# Editing a nanobody against an XRE family regulator

The target, an XRE family transcriptional regulator from Microbacteriaceae (possibly a single domain of it): MTITTAEQWTQYCRMLGENLSTARAARGLSQEQVARAAGLATFTYQKLEKGESNPGSPANPRLHTLVSLALVLNLELATMLPSAALAKA

The starting binder, a nanobody: QLQLQESGPGLVKPSETLSLTCTVSGGSVDEDGYLWGWIRQPPGKGLEWIGHIIGAVITNYNPSLENRVTISVDTSKNQFSLKLSSVTAADTAVYYCARSSLLEFLFGLFDYRGQGTLVTVSS

The site is mostly helical. The target offers nonpolar side chains at A37, A38, V67, L71 and V72, and polar or charged ones at R27, Q33, R36, H64 and S68. Its loops add L29, G39 and N74.

At the start, the binder's CDR1 forms a salt bridge from D32 to target R36, CDR2 mixes packing with hydrogen bonds, and CDR3 lies around target L71. Numbering is sequential along each chain and follows no antibody scheme.

All structures and outcomes here are computed predictions, and none comes from an assay. Each design is compared with the baseline, the best binder so far.

## 1. G55A and V57I

Does G55A with V57I enhance predicted binding? No, it is essentially unaltered.

Neither glycine nor alanine at binder position 55 holds a contact here. The larger I57 rests against target Q33, which valine only grazes, and binder L102 picks up target A38. This extra packing brings no clear benefit, so the starting binder remains the baseline.

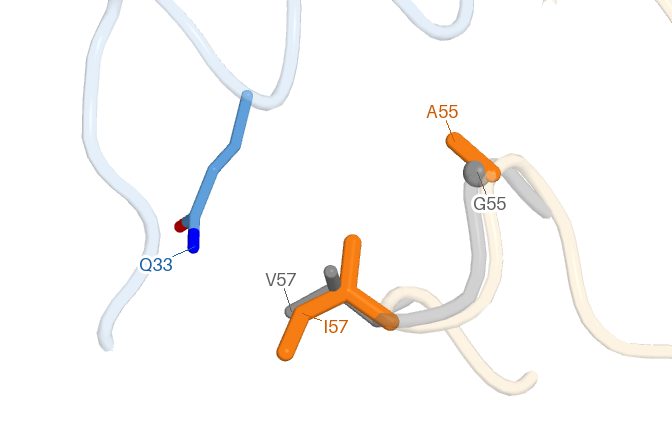
V57I and G55A near target Q33, with old side chains gray, new ones orange and target residues blue. In every panel, a dashed line is a polar contact in that particular model; the text goes by what most predictions agree on, which may be fewer bonds.

## 2. I58V and N60Q

Is I58V with N60Q better, worse or a tie? Worse, by prediction.

In the baseline, binder I58 lies against target L29, while N60 hydrogen-bonds to target R27 and the backbone of L71 and V72. The edited residues cannot be placed reliably, so disruption of this network is only a possible explanation.

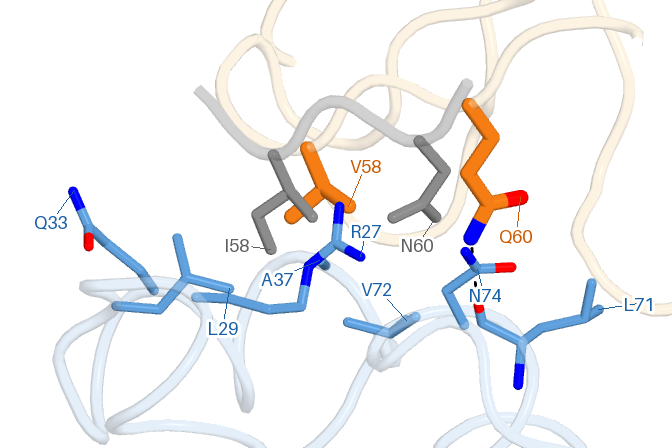
I58V and N60Q among target residues including R27, L29, L71, V72 and N74.

## 3. L102W and L106Y

Does L102W with L106Y give a stronger binder, a weaker one or no change? A weaker one, as modelled.

Binder L102 covers target S68, L71 and V72, and L106 meets target V67 and L71. Bulky aromatic rings may fit this helix less well than leucines, but there is no dependable structure to check that against.

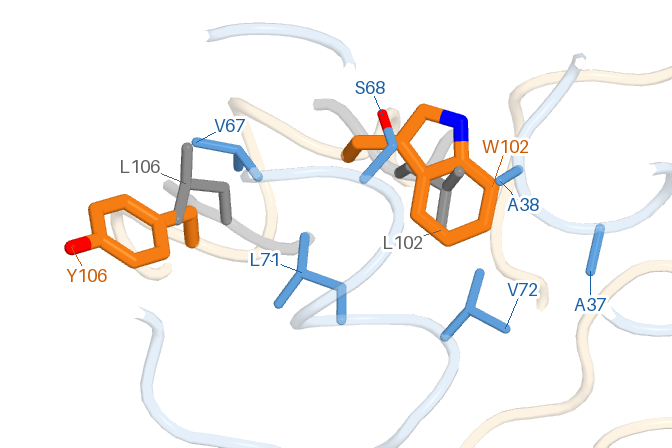
L102W and L106Y beside target V67, S68, L71 and V72.

## 4. V57I and E104S

How does V57I with E104S stack up against the baseline? Roughly level in predicted binding.

As in design 1, binder I57 settles against target Q33 and L102 reaches target A38. Binder position 104 makes no lasting contact with or without its charge, which may explain the indifference. Neither edit is kept.

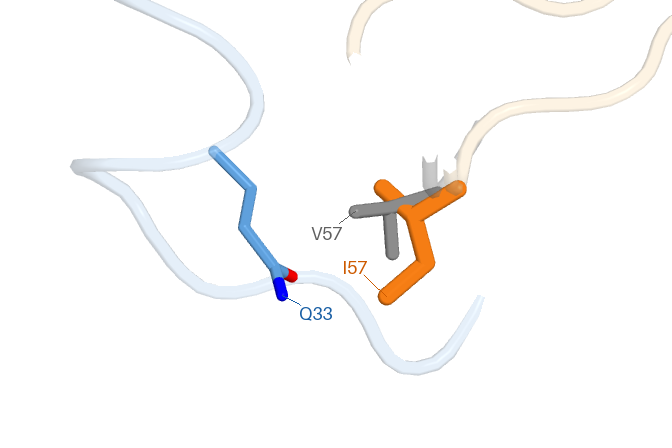
V57I next to target Q33.

## 5. Y34I and S100A

Does Y34I with S100A enhance predicted binding? Yes, and this design becomes the baseline.

Neither binder position engages the target steadily, before or after, so their contacts do not explain the gain. Both edits remove a hydroxyl group and might alter how CDR1 and CDR3 sit, but their contributions cannot be separated.

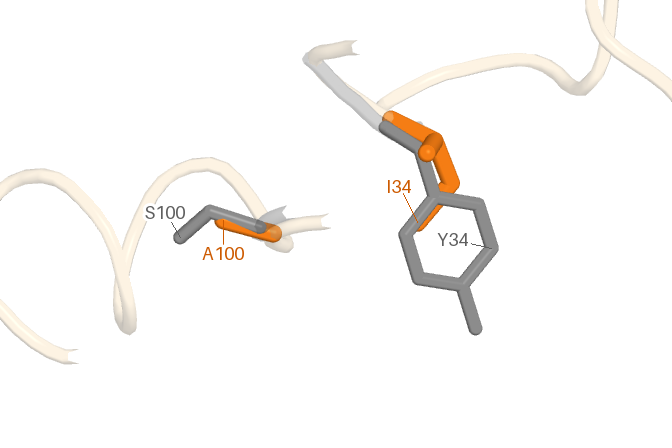
Y34I and S100A, with no target residue near enough to draw.

## 6. G33F and F105Y

Which tag fits G33F with F105Y: better, worse or tie? The prediction is worse.

Binder G33 only brushes target R36 and A37, whereas F33 lies against target A38 and G39. Binder Y105 keeps the ring's contact with target L71, but L106 loses its own. The loop may need glycine's flexibility, or the new hydroxyl may suit its nonpolar neighbour poorly.

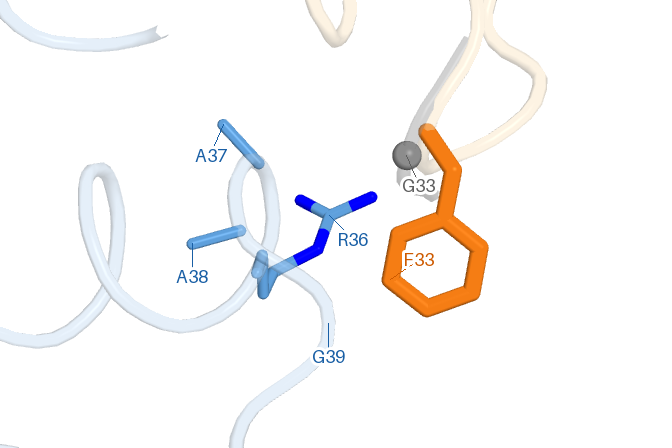
G33F beside target R36, A37, A38 and G39.

## 7. N60E and L102W

Where does N60E with L102W belong: stronger, weaker or unchanged? Its computed binding is far weaker.

Binder E60 forms a salt bridge with target R27 and a hydrogen bond to target N74, but gives up the backbone bonds to target L71 and V72. Unlike an amide, a carboxylate cannot donate hydrogen bonds to backbone carbonyls.

Binder W102 keeps target S68 and L71 but loses A38 and V72. Binder I54 also leaves target V72, and L106 leaves target L71. Either edit could be responsible.

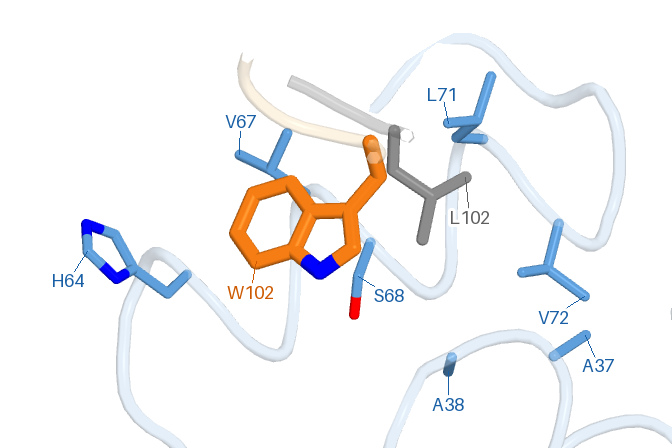
L102W among target residues including A38, S68, L71 and V72.

## 8. D32Y and V57L

Where does D32Y with V57L stand against the baseline? Far behind it in predicted binding.

Tyrosine cannot reproduce the salt bridge from binder D32 to target R36, and leucine reshapes binder position 57, which in this baseline rests on target Q33. The lost charge pair is a plausible cause, though the edits come together and their new placement is uncertain.

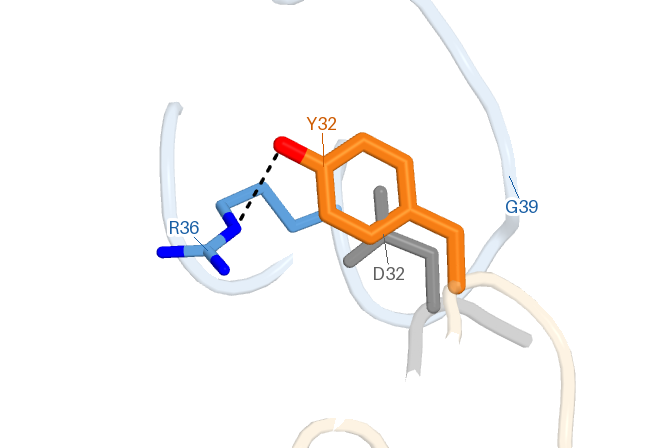
D32Y with target R36 and G39.

## 9. V57H and Y61H

Is V57H with Y61H expected to enhance binding? No, it is expected to reduce it.

Binder H57 meets target Q33 as valine does, and H61 just reaches target N74, where tyrosine has no stable contact. These small differences leave the decline unexplained.

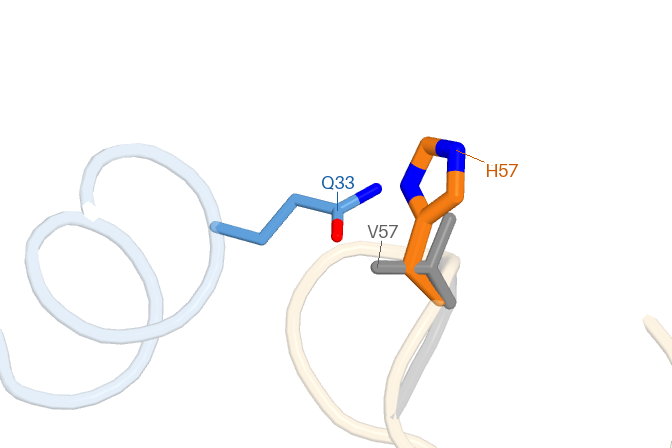
V57H next to target Q33.

## 10. T59D and L102T

Does T59D with L102T come out better, worse or tied? Worse, as computed.

Binder position 59 bonds to target R27 through its backbone, and aspartate preserves that. Binder T102 gains a hydrogen bond to target S68 but surrenders leucine's contacts with target A38, L71 and V72, while L106 slips off target L71. The short polar side chain probably leaves too much nonpolar surface uncovered.

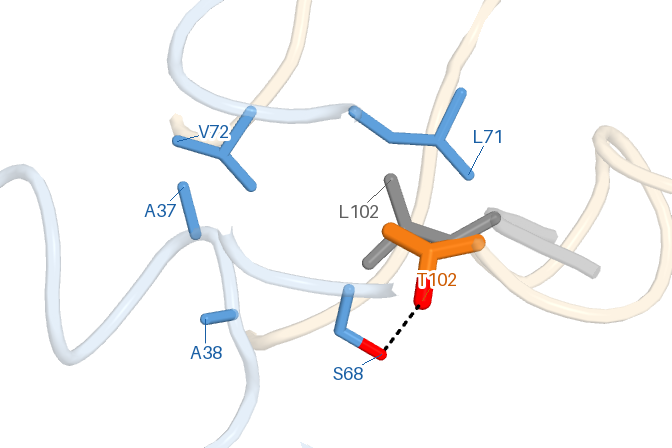
L102T with target A37, A38, S68, L71 and V72.

## 11. I58V and N60S

Is the binder with I58V and N60S stronger, weaker or unchanged? It is predicted to be weaker.

Binder V58 retains isoleucine's contacts with target L29 and V72. Binder S60, however, only skims target R27 and N74, with none of asparagine's hydrogen bonds, and L106 parts from target L71. Serine seems too short to span this polar site.

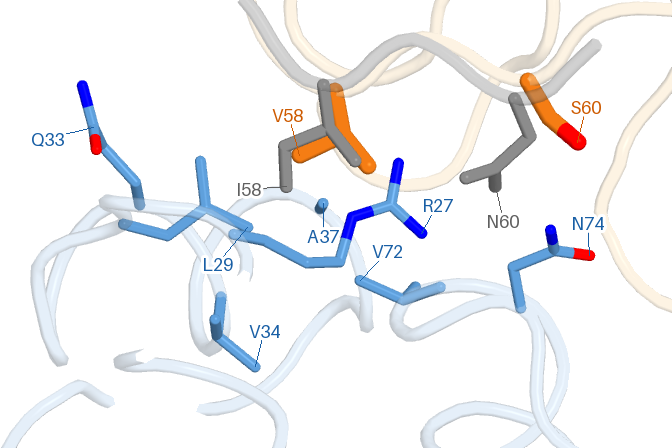
I58V and N60S near target R27, L29, V72 and N74.

## 12. W36F and G55A

How does W36F with G55A compare with the baseline? It is ahead in predicted binding, and both edits carry forward.

Binder A55 now sets its methyl group against target A37, a contact glycine lacks, and binder I58 reaches A37 too. Binder position 36 has no steady contact either way. G55A brings neither contact nor gain in design 1, so its surroundings may matter, and W36F could act indirectly.

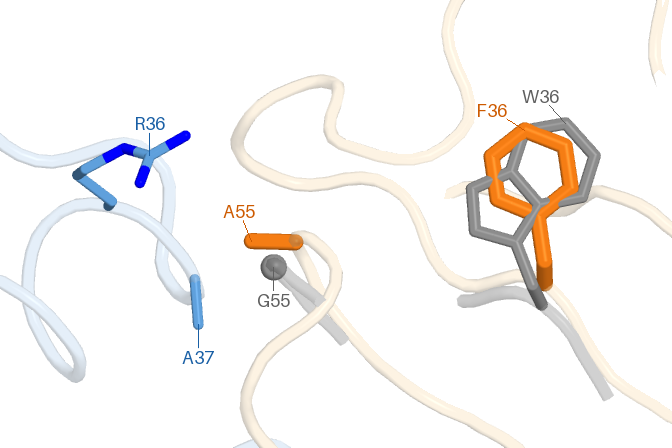
G55A and W36F, with target R36 and A37.

## 13. I34L and N60Q

Does I34L with N60Q improve modelled binding? No, it stays about the same, and the baseline stands.

Binder position 34 still makes no lasting contact. Binder Q60 keeps the backbone bonds to target L71 and V72 but loses R27 and N74. Elsewhere in the binder, T59 loses target R27, A55 loses target A37, and L102 trades target L71 for A38. A tie despite these losses suggests that the amide's backbone bonds matter most at position 60.

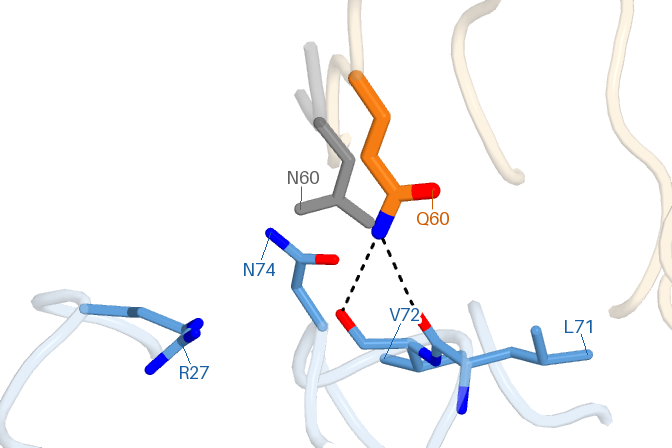
N60Q with target R27, L71, V72 and N74.

## 14. I58V and L103F

Is I58V with L103F better, worse or a tie? Better, by prediction, making it the new baseline.

Binder L103 touches target H64, while the larger F103 spans target H64 and V67. Binder V58 keeps target L29 and A37 and exchanges target V34 for V72. The ring's broader coverage is a plausible source of the gain, although neither edit is tested alone.

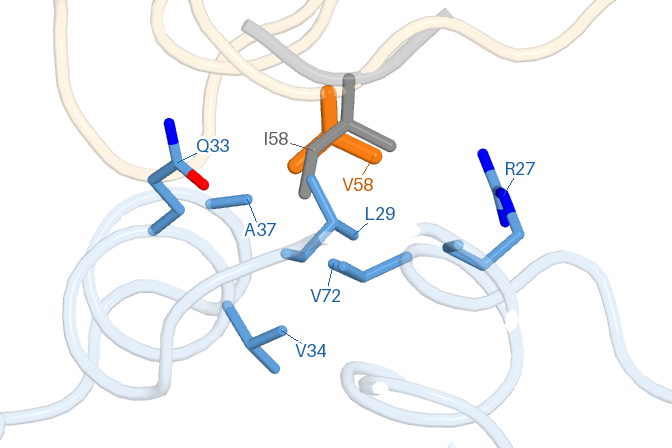
I58V among target residues including L29, V34, A37 and V72.

## 15. N60Q and F103L

Does N60Q with F103L make the binder stronger, weaker or no different? Weaker, as modelled.

Binder Q60 again keeps only the backbone bonds to target L71 and V72. Restoring binder L103 forfeits target V67, and V58 loses target V72. Since N60Q is tolerated in design 13, the missing ring is a reasonable suspect, though Q60 may also pair poorly with V58, as design 2 hints.

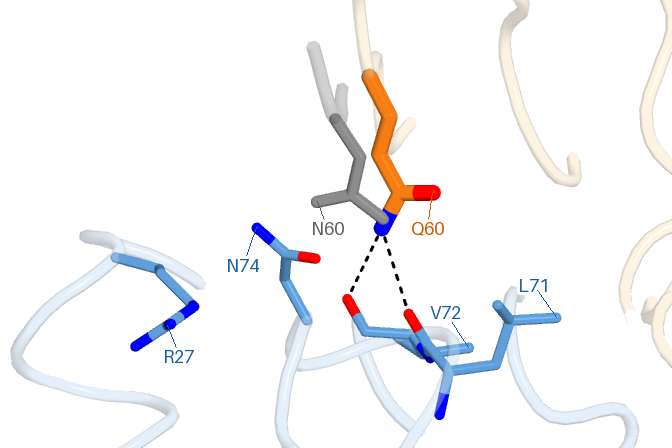
N60Q beside target R27, L71, V72 and N74.

## 16. I54F and T59Q

How does I54F with T59Q stack up against the baseline? Its predicted binding falls far behind.

Binder F54 keeps target A37 and V72 and adds L71, while Q59 preserves the backbone bond to target R27. Binder L102 loses target V72, perhaps crowded by the ring, but the contacts hardly account for so large a drop.

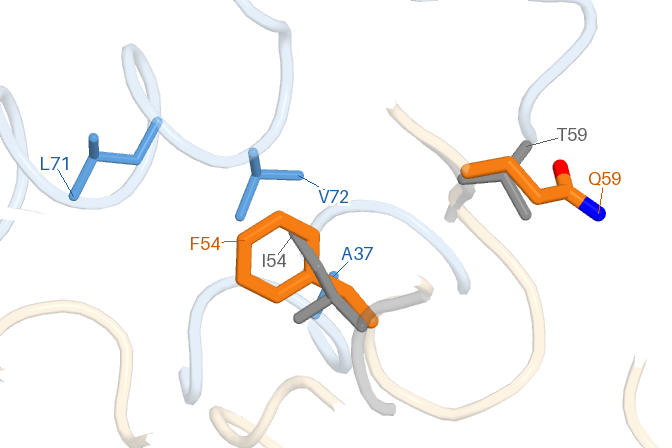
I54F and T59Q with target A37, L71 and V72.

## The resulting binder

Design 14 is the best overall, carrying Y34I, W36F, G55A, I58V, S100A and L103F. It is predicted to bind far better than the start, with moderate confidence in its modelled interface.

Its sequence: QLQLQESGPGLVKPSETLSLTCTVSGGSVDEDGILFGWIRQPPGKGLEWIGHIIAAVVTNYNPSLENRVTISVDTSKNQFSLKLSSVTAADTAVYYCARASLFEFLFGLFDYRGQGTLVTVSS

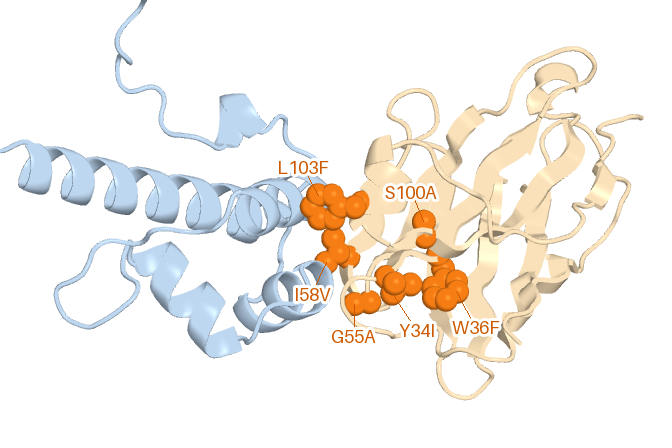
The final complex, with the target pale blue, the binder pale orange and side chains changed from the start as orange spheres.

## What this target wants

The predictions favor closely fitted nonpolar side chains. Binder I54, A55 and V58 gather around target A37, with V57 on target Q33. Binder L102, F105 and L106 cover target L71, and F103 extends over target H64 and V67.

They also favor specific polar partners. An acidic binder D32 pairs with target R36, which the backbones of binder D30 and G33 also hold. An amide at binder position 60 bonds to the target backbone at L71 and V72, and asparagine additionally joins the backbone of binder T59 in holding target R27. Binder I34, F36 and A100 accompany gains without steady contacts of their own.

The predictions argue against aromatic residues at binder positions 32, 33, 54, 102 and 106, threonine at 102, and serine or glutamate at 60, though each warning rests on paired edits. A new salt bridge or hydrogen bond appears a poor trade here when it costs backbone bonds or nonpolar packing around target L71 and V72.